The target was a bacterial DUF1653 domain-containing protein: MAYMHKNSKGESYYLHGRMVTLRGGLKLKIFYFARKPKGKDEIEAIPDGYKVVENKRTGLPMLKKAK

The starting binder was a nanobody (VHH): QVQLVESGGGLVQAGGSLRLSCAASGYLSSNYIMGWFRQAPGKEREGVAAMHIGEGTTLYADSVKGRFTISRDKGKNTVYLQMDSLKPEDTATYYCAAIFFGSGYGLSYQWGQGTQVTVSS

Predicted starting complex, target first:
Amino acid sequence: MAYMHKNSKGESYYLHGRMVTLRGGLKLKIFYFARKPKGKDEIEAIPDGYKVVENKRTGLPMLKKAK
Amino acid sequence: QVQLVESGGGLVQAGGSLRLSCAASGYLSSNYIMGWFRQAPGKEREGVAAMHIGEGTTLYADSVKGRFTISRDKGKNTVYLQMDSLKPEDTATYYCAAIFFGSGYGLSYQWGQGTQVTVSS
Repeated sequence: MAYMHKNSKGESYYLHGRMVTLRGGLKLKIFYFARKPKGKDEIEAIPDGYKVVENKRTGLPMLKKAK
Repeated sequence: QVQLVESGGGLVQAGGSLRLSCAASGYLSSNYIMGWFRQAPGKEREGVAAMHIGEGTTLYADSVKGRFTISRDKGKNTVYLQMDSLKPEDTATYYCAAIFFGSGYGLSYQWGQGTQVTVSS
């Protein structure tokens, strides 16, 4: 079940994450919010060391590393 | 669409330092990873360092950890690669890439033209 964030406009977003491999083999975990759960790559909780921030213009949420 | 211009390459003695710059024109949303890649003649292009623009997460190839640092000037839309303790095996053409990962499908690469780094012994 994907973690849900409701933004300041009342819109629901669902947290997802997946591993990507960059050219040459460098691997990175990416996180993103989507308006609907995609049925794959869903993340149930905010990962340790991260916080949710919103784009002030659009209300789009994203994860950012906490300092 | 993002256009990229690398600069800062050159010839340097082993043990020396160089700082590469990648100036991005256009909007770098939180859905971008900025990466530095390198390719020596006869070899495959390999990832050197990367930064997730939205999360701020950085990562490095094992061969450059502790010697190379990726950083960003958010106000100038510019990504840097500080290269210290350079070795002859670091000699390559270095490419900046803007990597878009939209709604979770695939990666879309935009490449710069490359800048040459030559490390003499």

The site consisted mainly of target strands, where nonpolar L22, L26, L28, I30 and F31 lay among basic residues such as R18 and K64. The binder's CDR2 met target F31 and Y50, CDR3 reached target L22 and I30, and the framework helped enclose R23 on a target loop. Numbering runs sequentially along each chain and follows no antibody scheme.

All structures and binding effects here were predicted by a model, not measured. Each variant was made from the template, the best binder up to that point.

The first mutation was E55→Q in CDR2, where glutamate had touched target F31 and Y50 and hydrogen-bonded to the F31 backbone. The model found the variant more likely to bind, and it became the template. Glutamine bonded to the backbone of target K29 as well as F31, and its main chain paired with that of target K65. Its amide can both donate and accept hydrogen bonds, which probably suited the exposed strand.

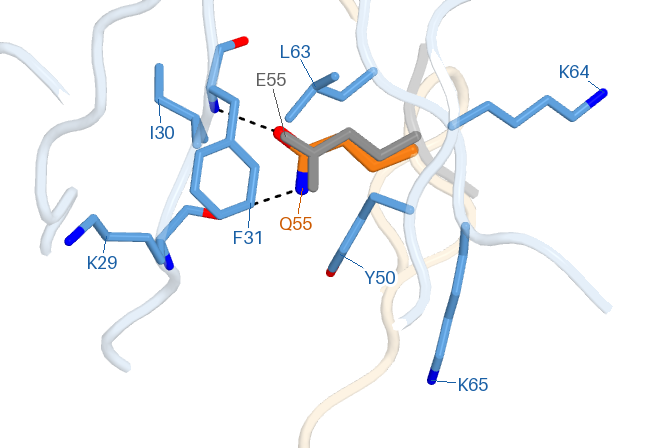
E55→Q among target K29, F31, Y50 and K65, with the old side chain gray, the new one orange and target residues blue. These views use one predicted model apiece and draw its polar contacts as dashes; the discussion ignores those that don't recur across predictions.

G54→E + Y105→Q replaced a CDR2 glycine that grazed target M62, L63 and K64, and a CDR3 tyrosine resting on target R18. Binding was predicted to be less likely. E54 formed a salt bridge with target K64, but Q105 made little contact and binder Q55 lost its bond to target K29. Either mutation could have been responsible.

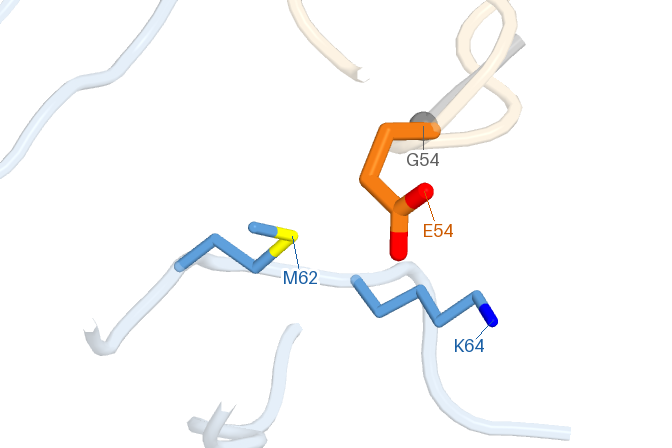
G54→E beside target M62 and K64.

In G104→S, the original CDR3 glycine had only brushed target R18. The variant was about as likely to bind by the model, and the template stayed. Serine found no steady partner, so its hydroxyl apparently added nothing.

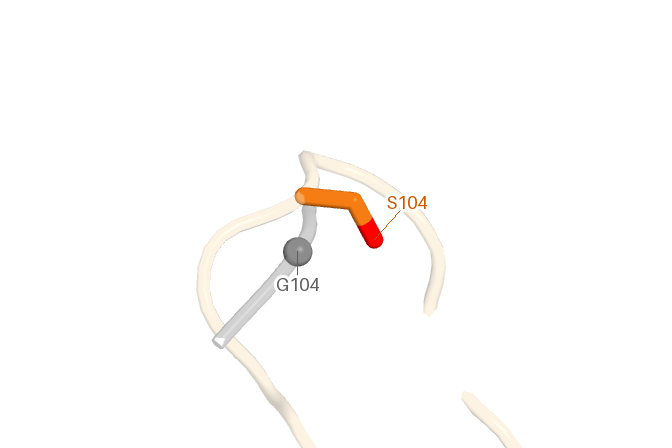
G104→S, with no target residue near enough to draw.

S30→A + Y109→K altered a CDR1 serine touching target M62 and a CDR3 tyrosine that lay against target R23 and bonded to its backbone. The model rated this variant less likely to bind. Alanine kept the methionine contact, whereas lysine put a positive charge beside the arginine. Repulsion and the loss of tyrosine's contacts were the likelier causes, although the mutations were not separated.

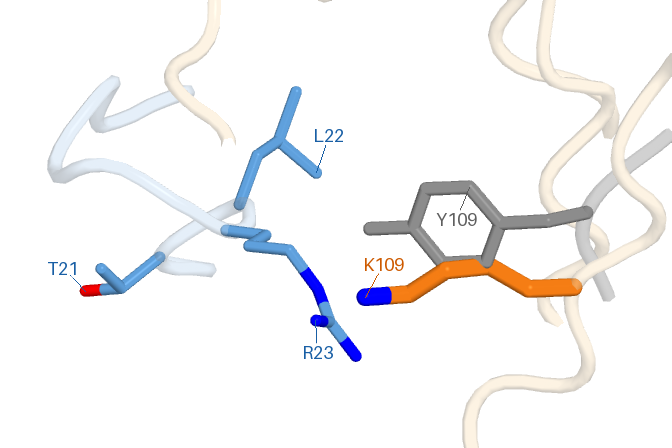
Y109→K near target T21, L22 and R23.

S30→K + A50→K changed the same serine at target M62, along with a CDR2 alanine just within reach of target L22 and L26. The variant was far less likely to bind by the model, which could not place it reliably. A long, charged residue may have fitted poorly near the leucines, but no contacts were available to confirm this.

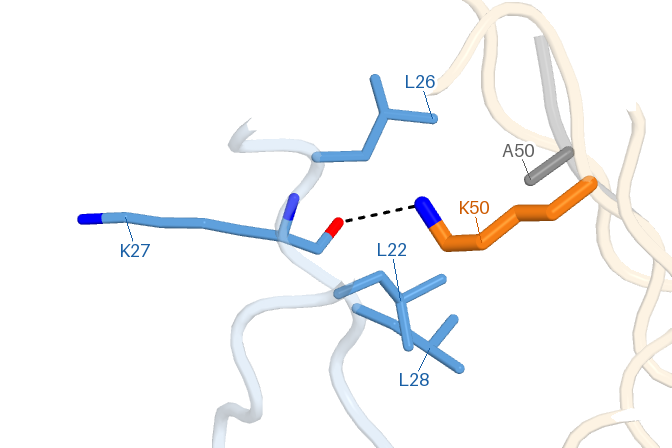
A50→K with target L22, L26, K27 and L28.

G54→K revisited the glycine bordering target M62, L63 and K64. Predicted binding became less likely. Lysine touched target M62, but binder H52 left target L28 and binder Q55 lost its bond to target K29. The same losses had accompanied glutamate, suggesting that bulk mattered here more than charge.

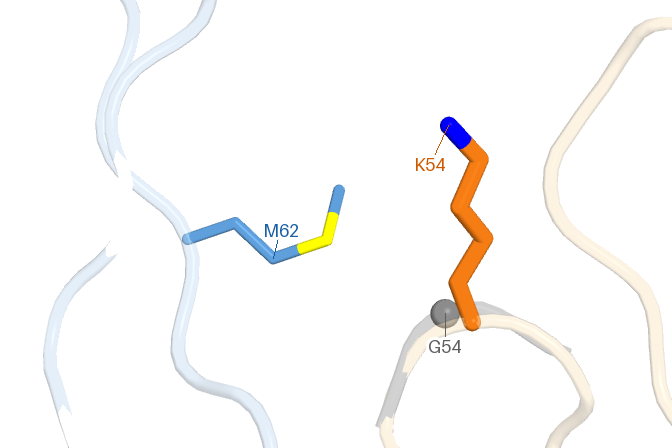
G54→K next to target M62.

Y105→F removed the hydroxyl from the CDR3 ring lying on target R18. This variant was more likely to bind by the model and was carried forward. Phenylalanine contacted target Y32 as well as R18, while binder G47 gained a main-chain bond to target G24. The less polar ring probably settled better against the arginine and tyrosine.

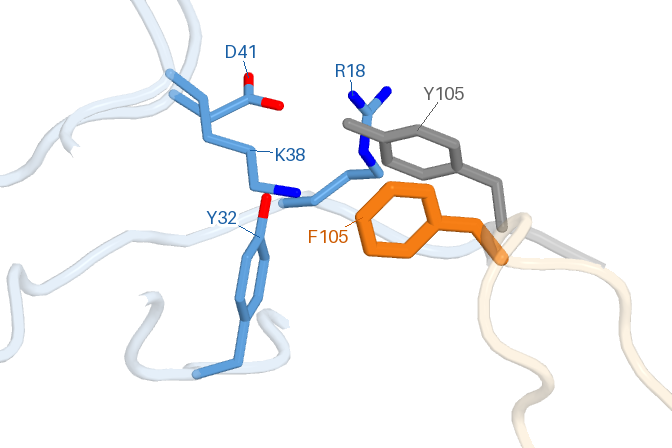
Y105→F with target R18, Y32, K38 and D41.

G56→D + F101→L exchanged a CDR2 glycine that skimmed target K65 and a CDR3 phenylalanine on target I30. The model judged binding more likely, and both mutations entered the template. Aspartate lay against target K64, leucine retained target I30, and binder T57 traded a hydrogen bond to target Y50 for packing against Y50 and K65. An acid plausibly suited these lysines, though its contribution was not isolated.

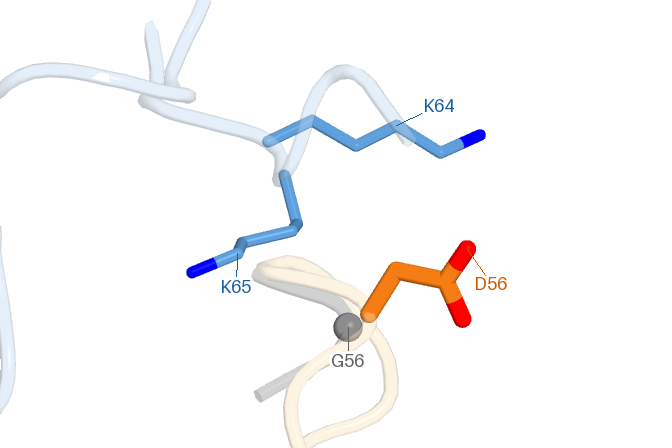
G56→D beside target K64 and K65.

T57→S + L101→Y shortened the CDR2 threonine touching target Y50 and K65 and replaced the leucine on target I30. More likely to bind by the model, this variant became the template. Serine made only light contact, and tyrosine kept target I30. Target K64 now formed a salt bridge with binder D56 and a hydrogen bond with the binder's G54 backbone. The smaller residue may have let CDR2 settle, although tyrosine could also have contributed.

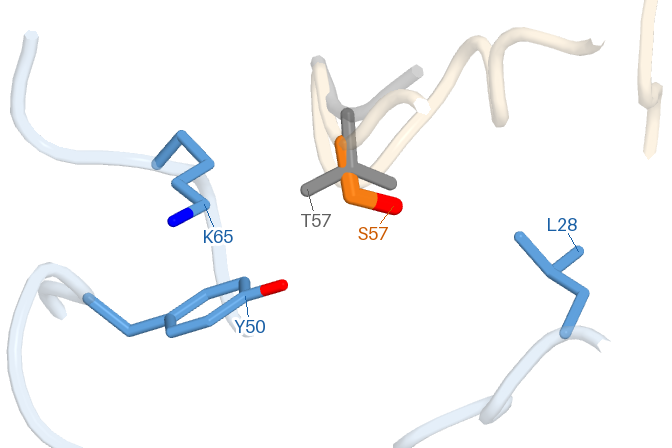
T57→S near target L28, Y50 and K65.

G54→K was tried again, now that the glycine backbone bonded to target K64. The variant emerged from the model less likely to bind. That bond disappeared, lysine met target M62 while binder S30 lost it, and binder R72 approached the like-charged target K64. The loop again seemed short of room for a long side chain.

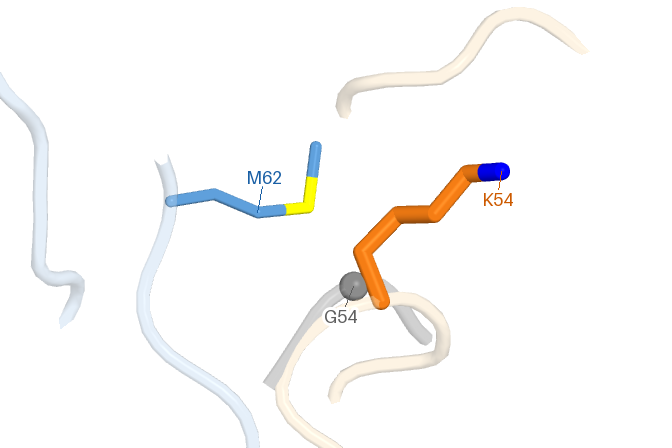
G54→K alongside target M62.

F105→E put an acid in place of the ring that contacted target R18, I30 and Y32. By the model, binding was much less likely. Glutamate formed a salt bridge with target K40 but gave up the ring's packing, which a charge pair apparently could not replace.

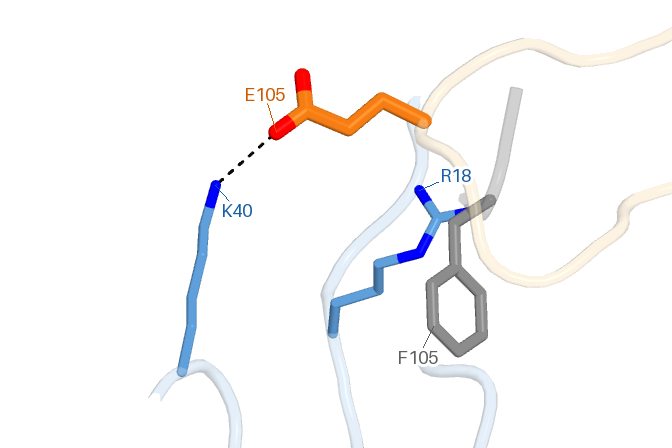
F105→E with target R18 and K40, the old binder laid onto the new pose.

G54→K + Y101→L changed the glycine bonded to target K64 and the tyrosine on target I30. The pair made binding far less likely in the model. The glycine's bond was lost, and although leucine still touched target I30, binder F105 no longer did. The setback exceeded that of G54→K alone, suggesting that tyrosine served better than leucine at position 101.

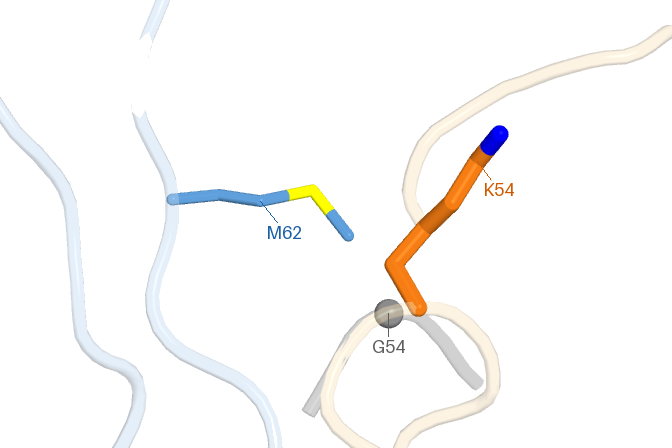
G54→K and the neighboring target M62.

S57→R enlarged a serine in light contact with target L28, Y50 and K65. The result was far less likely to bind, according to the model. Arginine spread across target L28, K29, F31 and Y50 and bonded to the K29 backbone. Meanwhile, binder Q55 lost its own bond there, and binder G54 lost its bond to target K64. The new contacts seemingly displaced more valuable ones.

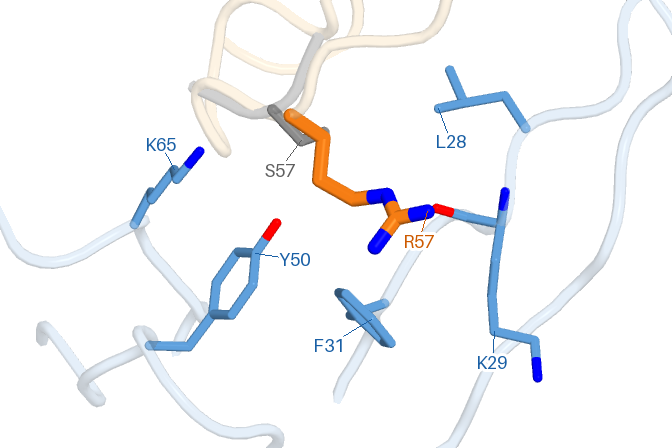
S57→R among target L28, K29, F31, Y50 and K65.

I33→L + L59→W reshaped a CDR1 isoleucine on target L22 and L28 and a CDR2 leucine spanning target L26, K27 and L28. The model considered the variant less likely to bind. L33 shifted to target L28 and I30, while tryptophan retained only target L28. Both remained hydrophobic, so shape probably mattered, though neither could be blamed alone.

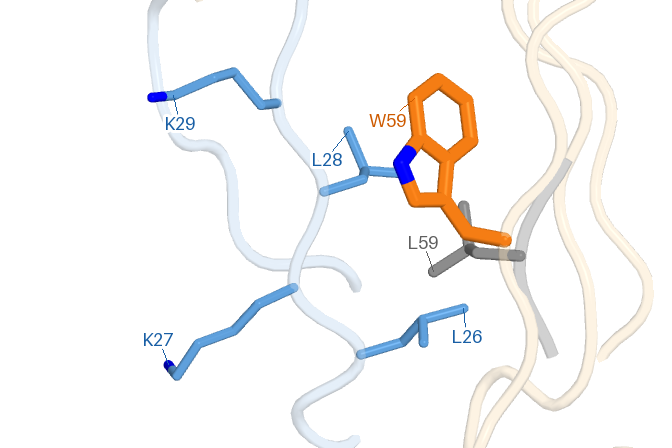
L59→W with target L26, K27, L28 and K29.

I53→L moved the branch point of a CDR2 side chain that scarcely reached target K64. The predicted likelihood of binding was essentially unchanged, and the template was retained. Leucine was just as peripheral, which probably explained the tolerance.

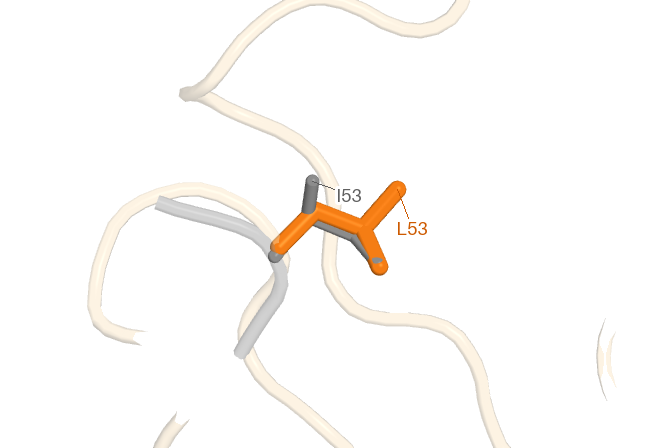
I53→L, with no target residue within drawing distance.

Q55→R + I99→F replaced the glutamine bonded to the target backbone at K29, F31 and K65, and a CDR3 isoleucine on target L22. Binding was far less likely by the model, and no dependable arrangement emerged. Loss of the amide or crowding by the ring were possible causes, but neither could be checked against contacts.

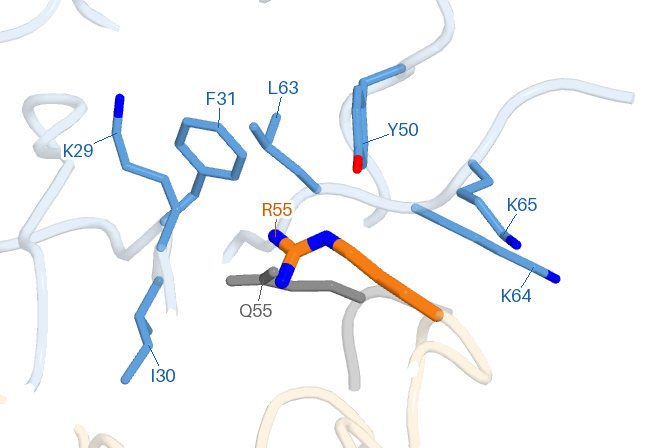
Q55→R with target K29, I30, F31, Y50 and K65.

S57→N + Y109→L altered the serine near target L28, Y50 and K65 and the tyrosine holding target R23. The model rated this combination much less likely to bind. Asparagine bonded to target Y50, but leucine had no lasting contact, and binder G54 lost its bond to target K64. Both crowding in CDR2 and removal of the tyrosine may have counted.

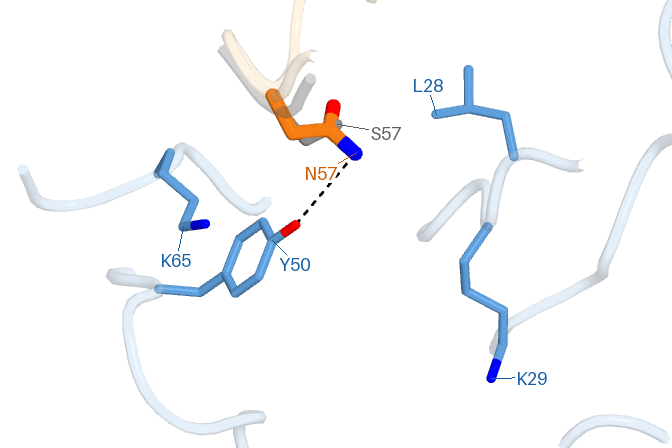
S57→N near target L28, K29, Y50 and K65.

F105→W enlarged the ring against target R18, I30 and Y32. Modelled binding was about equally likely, so phenylalanine stayed. Tryptophan kept those partners and added target V20, suggesting that the patch accepted a larger ring without rewarding it.

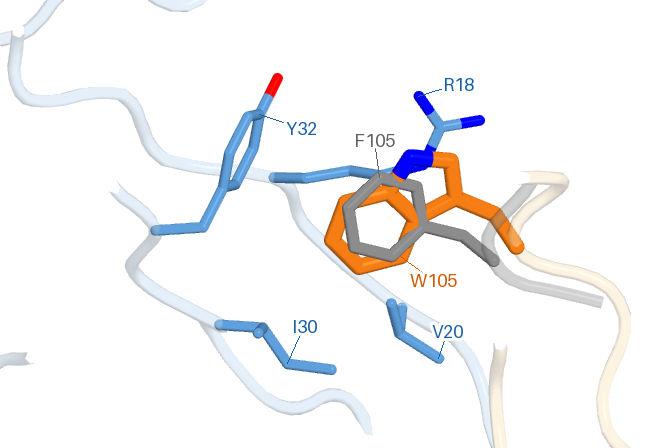
F105→W with target R18, V20, I30 and Y32.

The best design carried E55→Q + G56→D + T57→S + F101→Y + Y105→F. By the model it was far more likely to bind than the starting nanobody, and its interface was predicted with confidence.

Its sequence was: QVQLVESGGGLVQAGGSLRLSCAASGYLSSNYIMGWFRQAPGKEREGVAAMHIGQDSTLYADSVKGRFTISRDKGKNTVYLQMDSLKPEDTATYYCAAIFYGSGFGLSYQWGQGTQVTVSS

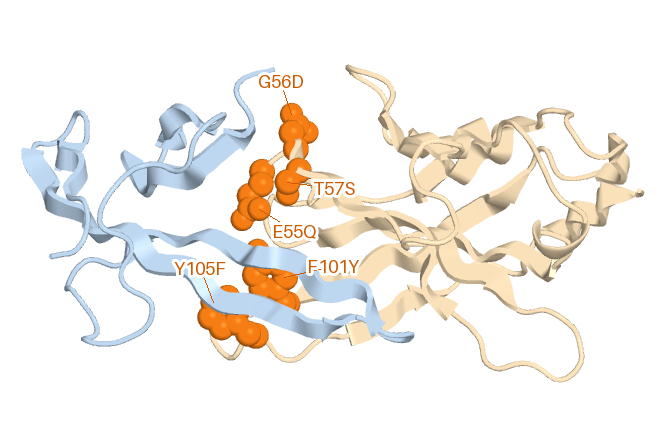
The final complex, with the target pale blue, the binder pale orange and the changed side chains as orange spheres.

The predictions favored a CDR2 fitted closely to the target backbone, with glutamine at binder position 55, glycine at 54 and a small residue at 57, accompanied by an acid at 56 facing target K64. In CDR3 they favored aromatic rings: tyrosine at 101 on target I30, phenylalanine or tryptophan at 105 against target R18 and Y32, and tyrosine at 109 joining framework F37 and W111 around target R23. Aliphatic binder residues at 33, 59, 99 and 107 covered the target's leucines.

They disfavored long side chains at binder positions 54 and 57, an acid at 105 and, on the evidence of paired mutations only, removal of binder Y109. Even on this basic surface, a new salt bridge did not improve predicted binding when it came at the expense of ring packing or backbone hydrogen bonds.